The target was perlucin-like, from Haliotis.

Target sequence: MRYETETGAAEIQWCMYRQTMMFATLLFVLMFTLTAGKAMRCPLGFINLGPTCYLFSHSRDTYADANSFCLFFGSHLADITSKNEDDLIRSHLLRHGKGTDFYIGATDLRSEGIWTWEHPLRKVEGYTNWQPGEPSNSAGKEHCMAMDLGIGYRWNDRPCKQELPFICEKSYI

Starting binder sequence: MTERERAERLAGILEFVYSYPRRDPRFTDEDLAELRRITDEDDVGALIELLRRIKRKFEGYVYSIEEIDRQIAEAERLQ

Folding the sequences together gives this model.
């Protein structure tokens, strides 16, 4: 009885099996990486900062016109609900904000002194980054939130009719 | 260039097209819907074609043509 003949046939079949499994594994990994890469794309003009997409305007607008711009593109003025999100946006503005303040998506227009993120509508609470002593609502005229360059892009209230650049936020495409 | 730089320059073109056609009755609701679709699909080629359509609609307004041509050239660099 020659054990070598049965061993040789099994070895050849095992070699072909390994090569086939290797190709299948490579194809699966390639397909997975391509799919994952496409799931992390931002709409045209939006920056991937994580966890979402942000548009930093060059134009200066009133809060109402800034909000209309964001809504037109299926976005909203940014809501900042975590330190990580705030740090990422602030870091971007410190490097690339071109020396100006930026509107974000909170007002107290619905009820003076009660600040809400306008999309989705919810009270500004938990994580905050107000300048110390803010919001002051100077003379009852500052109802819109901005990230303020002069205080390291901490949050400050501004007149809603002031023309500022703004930040839109939108999901990945 | 970086993805950030590309996105920032494209945002400038979106801001231009949003302001310009929205104020002029020669741009229809269909033209504005195309701008929204271009953004959602990340379609720079369609953005260039929209800019060229704007240019044709306003041929004879010299000041507008020069600015539109600048935006077309920018979009072509960003393809």
């Amino acid at each position: 009885m020659r054990y070598e003949t049965e061993t040789g046939a099994a070895e050849i079949q095992w070699c072909m099996y390994r090569q086939t499994m290797m190709f299948a594994t490579l194809l699966f990994v390639l397909m997975f990486t391509l799919t994952a890469g496409k799931a992390m794309r931002c709409p045209l003009g939006f920056i991937n900062l994580g966890p979402t997409c942000y548009l930093f305007s060059h134009s200066r607008d009133t809060y109402a016109d800034a909000n209309s711009f964001c809504l037109f593109f299926g976005s909203h003025l940014a809501d900042i609900t975590s330190k990580n999100e705030d740090d990422l946006i602030r870091s971007h503005l410190l490097r690339h904000g071109k020396g100006t303040d930026f509107y974000i998506g909170a007002t107290d227009l619905r009820s003076e002194g009660i600040w809400t993120w306008e999309h989705p509508l919810r009270k500004v609470e938990g994580y905050t980054n107000w300048q110390p002593g803010e919001p002051s609502n100077s003379a009852g005229k500052e109802h819109c939130m901005a990230m303020d360059l002069g205080i390291g892009y901490r949050w400050n209230d501004r007149p809603c009719k002031q023309e500022l650049p703004f930040i839109c936020e939108k999901s990945y495409i | 260039m970086t993805e950030r730089e590309r996105a920032e320059r494209l945002a400038g073109i979106l801001e231009f097209v949003y302001s310009y056609p929205r104020r002029d009755p020669r741009f229809t609701d269909e033209d504005l819907a195309e701008l929204r679709r271009i953004t959602d699909e990340d379609d720079v080629g369609a953005l260039i074609e929209l800019l060229r359509r704007i240019k044709r609609k306003f041929e004879g307004y010299v000041y507008s043509i020069e600015e539109i041509d600048r935006q077309i050239a920018e979009a072509e660099r960003l393809q």

All structures and effects on binding described here were computed predictions, and none was measured.

## Step 1: T39N

T39, in the binder's second helix, lay against the target's L44 and F73 and made a backbone-to-backbone hydrogen bond with L44. Following T39N, the complex showed improved predicted binding, and this variant became the reference, the design on which further substitutions were made.

The asparagine kept the backbone bond and the F73 contact. It gave up packing on L44 but added hydrogen bonds to that residue's backbone and to the target's K170. The binder's R36 also left F73 and no longer sat near the like-charged K170. An amide can both donate and accept hydrogen bonds, which probably suited this polar spot.

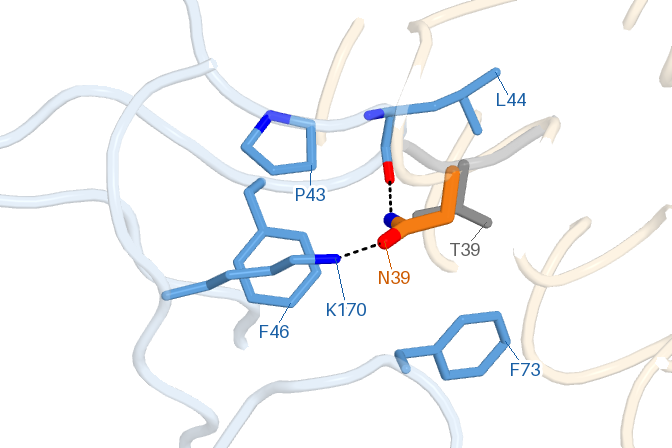
T39N near the target's L44, F73 and K170, with the old side chain gray, the new one orange and target residues blue. Dashes in these pictures mark polar contacts in a single prediction; the description keeps to bonds found in a majority of the models.

## Step 2: R4T and S64F

R4, early in the binder's first helix, touched the target's I47, H92 and H96 and hydrogen-bonded to H96. S64, in the fourth helix, had no consistent target contact. Together, R4T and S64F favored predicted binding, and both entered the reference.

T4 retained only the I47 contact, and F64 stayed off the interface. Arginine's reach to the histidines thus seemed dispensable, but the contacts did not explain the gain or show which substitution supplied it.

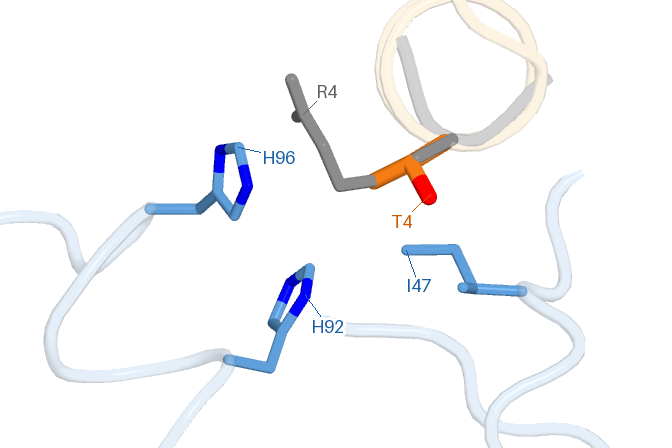
R4T beside the target's I47, H92 and H96.

## Step 3: L14K, L32Y, N39E and D42S

The binder's L14 rested on the target's L44 and F73, and its L32 on F72. N39 held the bonds described above, while the loop residue D42 touched the target's L44 and formed a salt bridge with its R41. Once L14K, L32Y, N39E and D42S were introduced, the design became a much weaker binder in the prediction and was dropped.

No reliable bound arrangement emerged. Lysine at 14 would bring charge into a hydrophobic patch, and serine at 42 could not form the salt bridge, but neither could be blamed individually.

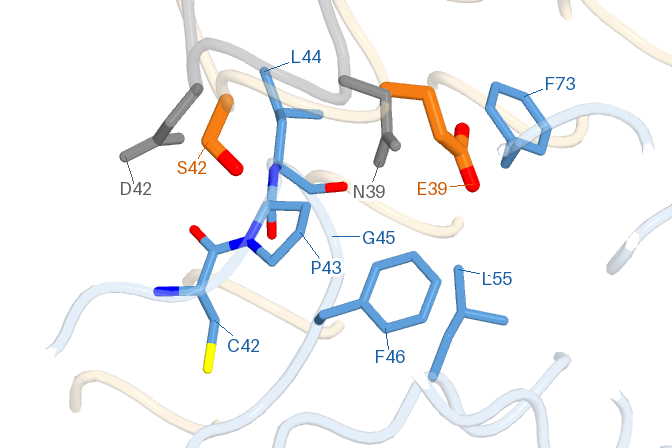
N39E and D42S, overlaid on the earlier design's pose, near the target's C42, L44 and F73.

## Step 4: E8S

The binder's E8, in the first helix, lay on the target's I47 and hydrogen-bonded to H92 and, through the backbone, to H58. The E8S variant was predicted to bind about as tightly as the reference, which was retained.

Serine lost I47 and H92 but kept the backbone bond and added another to H58, while the binder's E15 lost a bond to that histidine. These exchanges may have roughly canceled.

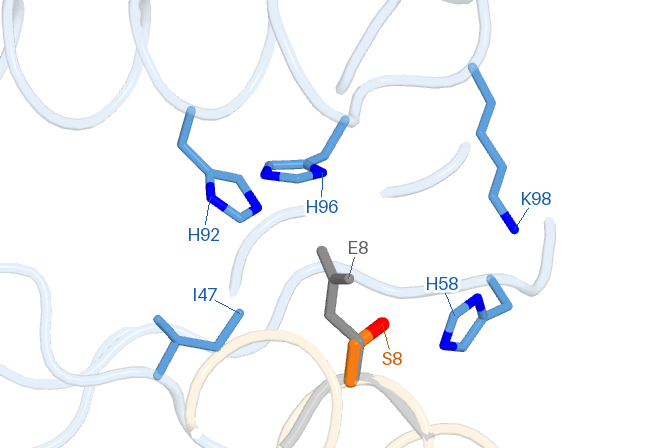
E8S among the target's I47, H58 and H92.

## Step 5: E15Y

Farther along that helix, E15 contacted the target's S57, H58 and F69 and hydrogen-bonded to the backbones and side chains of H58 and S59. Following E15Y, predicted binding was essentially unchanged, and glutamate stayed in the reference.

Tyrosine lay against the target's S59, D61, F69 and F166, bonding to D61 and the R60 backbone, with small rearrangements elsewhere. A broad ring with a polar tip apparently compensated for the lost network by finding different partners.

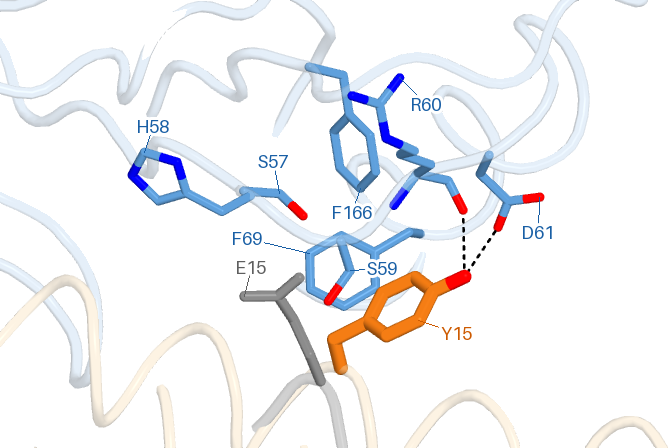
E15Y with the target's H58, S59, R60, D61, F69 and F166.

## Step 6: L14F and Y18W

The binder's L14 bridged the target's L44 and F73. One helical turn on, Y18 nestled against F69, F72 and F73 and hydrogen-bonded to the F69 backbone. At these positions, L14F and Y18W strongly disfavored predicted binding and were discarded.

F14 kept leucine's partners. W18 touched the target's S68, F69 and F72 but lost F73 and the hydrogen bond. Both residues were larger than before, so crowding was plausible, as was a cost for losing tyrosine's hydroxyl.

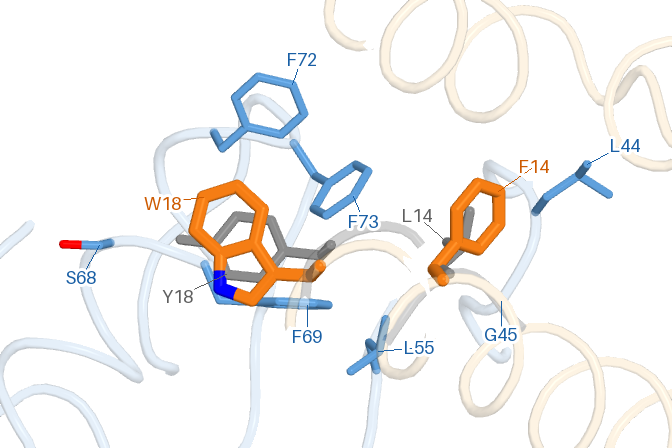
L14F and Y18W against the target's L44, S68, F69, F72 and F73.

## Step 7: A7S and L14R

A7, in the binder's first helix, touched the target's I47, and L14 sat on L44 and F73. With A7S and L14R introduced, the design became a far weaker predicted binder, so the reference stood.

The complex could not be placed with confidence. Arginine was the likelier cause, since burying its charge between leucine and phenylalanine would be costly. This echoed the lysine in step 3, although neither was tested alone.

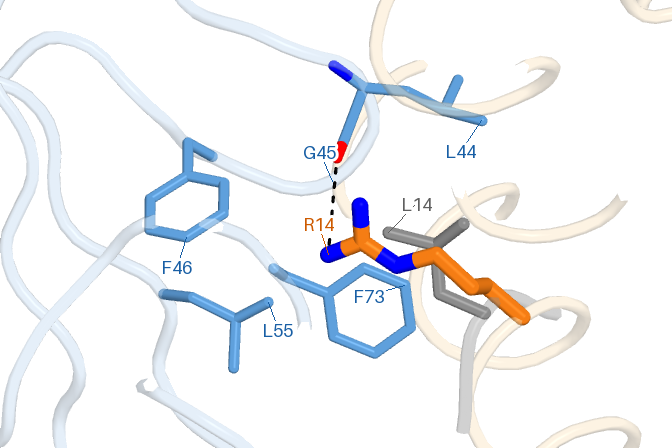
L14R near the target's L44, L55 and F73.

## Step 8: A7F and D43E

The binder's A7 rested on the target's I47, while its loop residue D43 only grazed the target's L44. The variant carrying A7F and D43E was predicted to bind less tightly than the reference and was set aside.

F7 spread across the target's G45, F46 and I47, and E43 remained marginal. More contact did not help here, perhaps because a ring fitted poorly where the helix passed close to the target's loop, though D43E may have contributed.

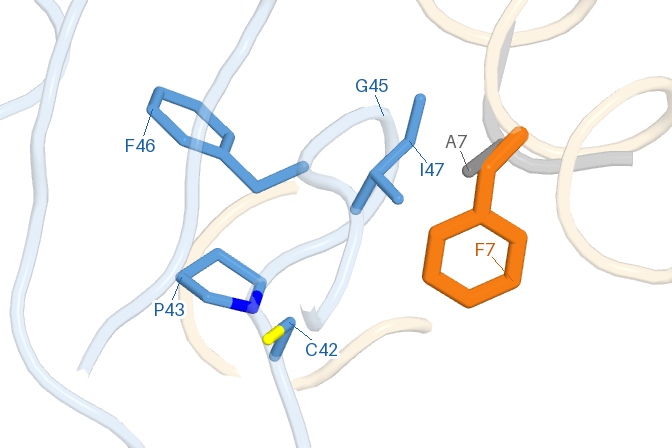
A7F beside the target's G45, F46 and I47.

## Step 9: T4R, G12A, N39R and D42N

The binder's T4 touched the target's I47, and G12 just brushed H58. N39 bonded to the target's L44 and K170, and D42 paired with its R41. Following T4R, G12A, N39R and D42N, the complex showed impaired predicted binding, and none was kept.

R4 regained the target's H92 and H96, and A12 settled against H58. However, R39 placed a positive charge near the target's K170, whose salt bridge with the binder's D40 disappeared. N42 traded the R41 salt bridge for a bond to the target's C42 backbone. Poorer charge pairing offered a reasonable explanation, without singling out one substitution.

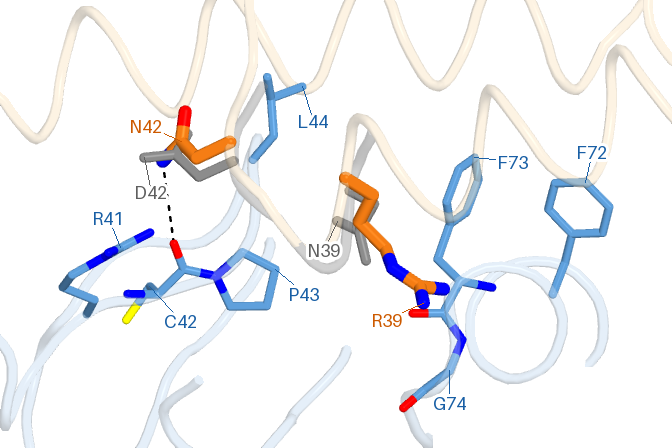
N39R and D42N near the target's R41, C42, L44 and F73.

## Step 10: E15Q, L32V, L35D and N39Y

The binder's E15 bonded to the target's H58 and S59. In the second helix, L32 touched F72, L35 covered F72 and F73, and N39 linked the target's L44 and K170. In combination, E15Q, L32V, L35D and N39Y heavily disfavored predicted binding and were not adopted.

Q15 preserved most of glutamate's contacts, and V32 still reached F72. D35 made no stable contact, Y39 lost K170 and the backbone-to-backbone bond, and the binder's T4 and E8 came away from the target's I47. Replacing leucine with a charge beside aromatic rings was a likely contributor, along with the losses at 39.

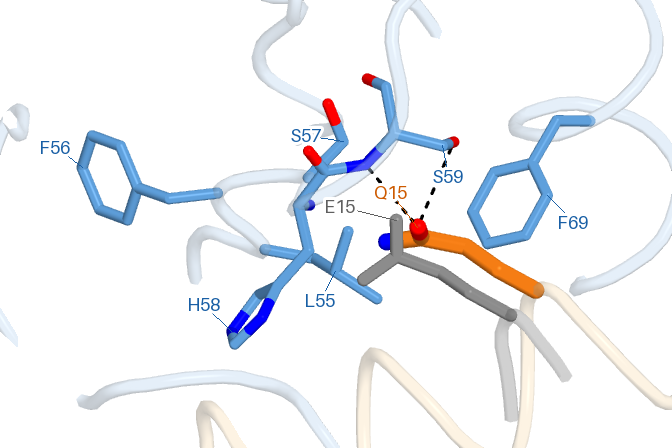
E15Q beside the target's S57, H58, S59 and F69.

## Step 11: L32F

The binder's L32 touched only the target's F72. Once L32F was introduced, the design was neither a tighter nor a weaker binder by prediction, and leucine was retained.

Phenylalanine met the same ring and gained no new partner. This edge of the hydrophobic patch seemed to tolerate extra bulk without rewarding it.

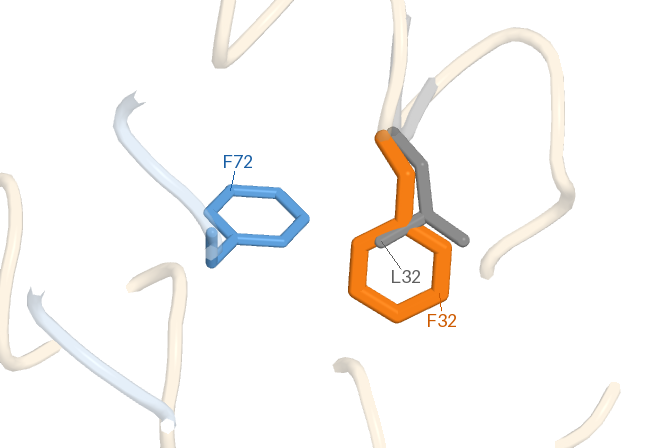
L32F next to the target's F72.

## Step 12: A7S, S19N, V62P and E76Q

The binder's A7 lay on the target's I47. S19 in the first helix, and V62 and E76 in the fourth, had no lasting target contacts. The variant with A7S, S19N, V62P and E76Q was predicted to bind more tightly and became the reference.

S7 kept I47 and added a hydrogen bond to the target's F46 backbone, while N19 reached the target's S59 with another. P62 and Q76 remained away from the interface. The new bonds, made with little added bulk, plausibly explained the gain, though the credit could not be divided. The presence of A7S here also strengthened the suspicion of L14R in step 7.

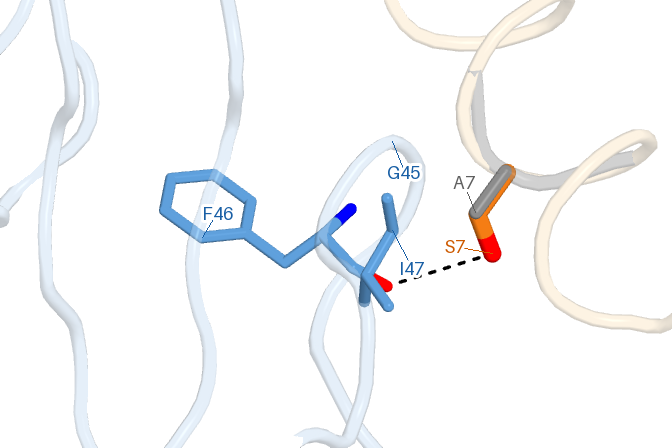
A7S beside the target's G45, F46 and I47.

## Step 13: E15T and L35V

The binder's E15 held its network around the target's H58 and S59, and L35 lay on F72 and F73. Following E15T and L35V, predicted binding was greatly impaired, and the reference was kept.

T15 merely touched H58, and the binder's N19 lost its bond to S59. V35 kept both aromatic partners. Threonine was probably too short either to maintain glutamate's bonds or to find replacements as tyrosine had. Both new residues also branch near the backbone, which helices tend to disfavor.

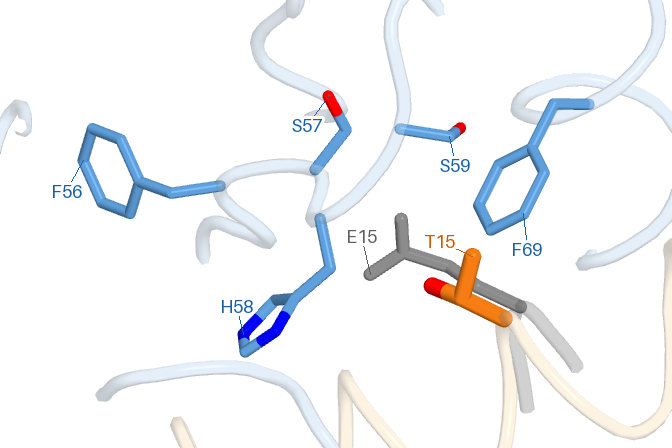
E15T near the target's S57, H58, S59 and F69.

## Step 14: E8S, L14M, Y18Q and V44E

The binder's E8 contacted the target's I47, H58 and H92, while L14 and Y18 covered the patch formed by L44, F69, F72 and F73. The binder's V44, in the third helix, scarcely reached the target's L44. Together, E8S, L14M, Y18Q and V44E sharply disfavored predicted binding and were dropped.

No dependable complex was obtained. E8S alone had been neutral, which pointed toward the others, particularly the loss of the ring at 18.

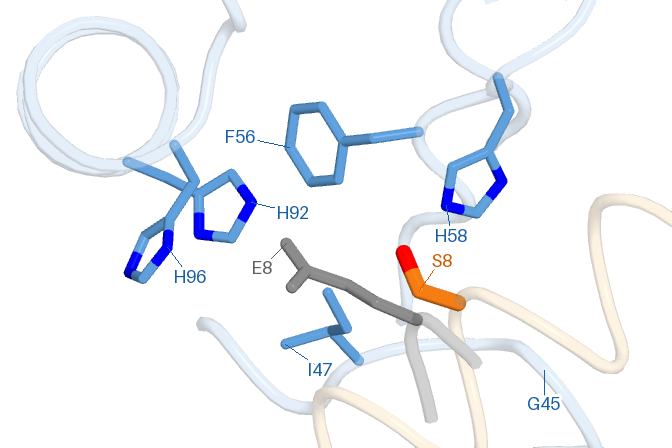
E8S, overlaid on the earlier design's pose, near the target's I47, H58 and H92.

## Step 15: Y18E

The binder's Y18 sat against the target's F69, F72 and F73, bonded to the F69 backbone. Once Y18E was introduced, the design became a much weaker predicted binder, and tyrosine stayed.

Again the binder had no well-defined placement, this time from a single substitution. Glutamate removed the ring and put a charge against the phenylalanines. Considered with the tryptophan and glutamine variants, this suggested a site suited to tyrosine's particular size and chemistry.

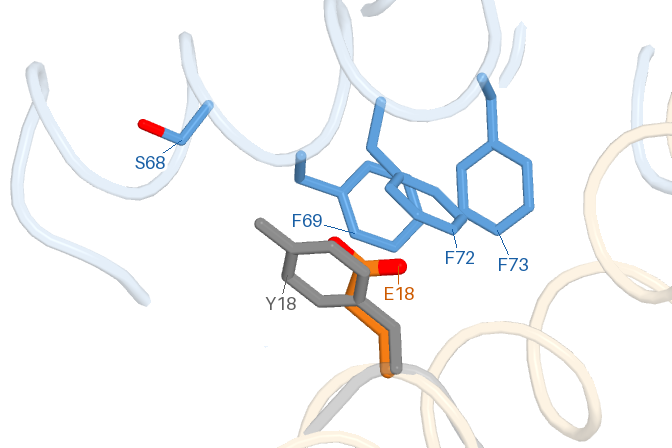
Y18E, overlaid on the earlier design's pose, near the target's F69, F72 and F73.

## Step 16: L14I and E41A

The binder's L14 spanned the target's L44 and F73, and its E41, in the second helix, skimmed the target's R41 and I173. The variant with L14I and E41A was predicted to bind less tightly than the reference and was not kept.

I14 touched F73 but lost L44, and the binder's Y18 lost its hydrogen bond to F69. A41 stayed peripheral. Since isoleucine is as hydrophobic as leucine, shape probably mattered, although removing the charge at 41 could also have played a part.

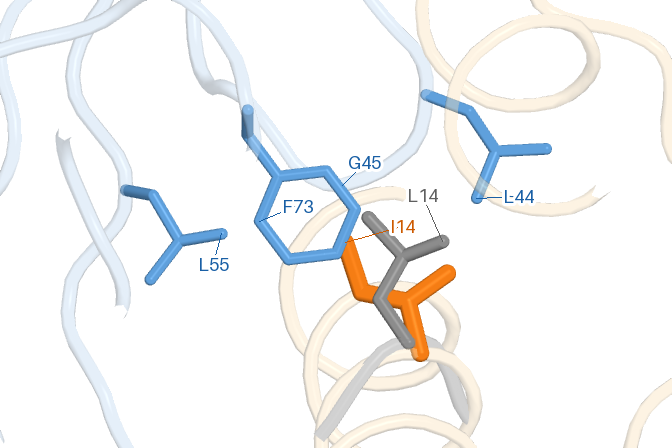
L14I near the target's L44 and F73.

## Step 17: E66A

E66, in the binder's fourth helix, made no regular contact with the target. Following E66A, predicted binding was about the same, and the reference was unchanged.

Alanine made no steady contact either, consistent with a position outside the interface.

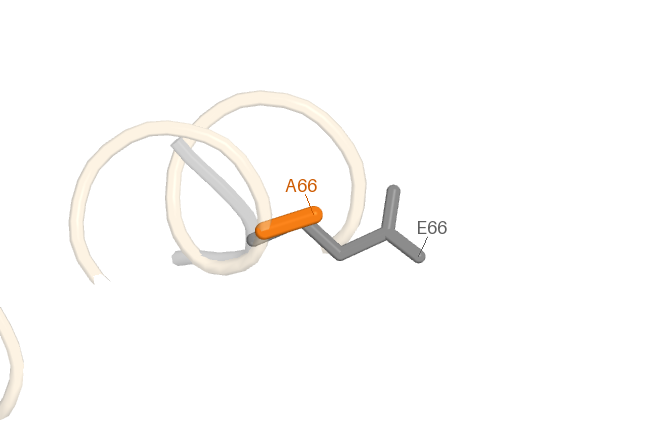
E66A, with no target residue close enough to be drawn.

## What the predictions favored

The best design was the reference from step 12, carrying R4T, A7S, S19N, T39N, V62P, S64F and E76Q. Its interface was modelled with confidence, and its predicted binding was far better than that of the start.

Final binder sequence: MTETERSERLAGILEFVYNYPRRDPRFTDEDLAELRRINDEDDVGALIELLRRIKRKFEGYPYFIEEIDRQIAEAQRLQ

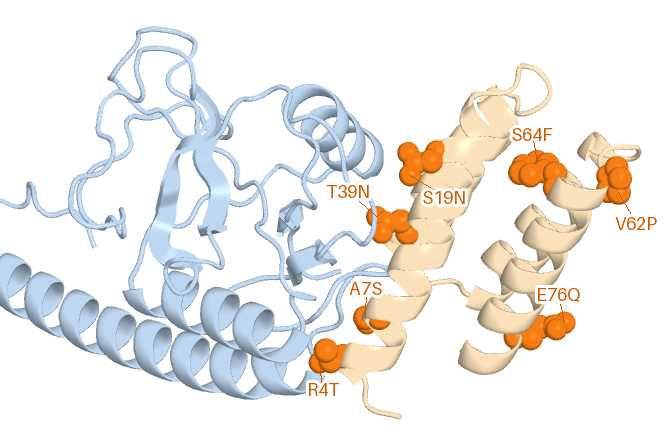
The final complex, with the target pale blue, the binder pale orange and side chains that differ from the start shown as orange spheres.

The predictions favored hydrophobic cover for the target's L44, F69, F72 and F73, supplied by the binder's L14, Y18 and L35, with leucine or phenylalanine at 32. Every variant that altered 14, 18 or 35 fared worse, though only Y18E was tested alone.

Around that core, they favored well-placed polar groups. Asparagine at binder position 39, the only isolated improvement, linked the target's L44 backbone and K170. The binder's D40 and D42 complemented the target's K170 and R41. Position 15 appeared to need a long side chain able to hydrogen-bond, either glutamate or tyrosine. The binder's T4, S7 and N19 came with improved combinations, and position 8 accepted glutamate or serine.

The changes to avoid, on these predictions, were charge in the hydrophobic patch, altered size or branching at 14 and 18, a bulky ring at 7, a short residue at 15, and positive charge beside the target's K170.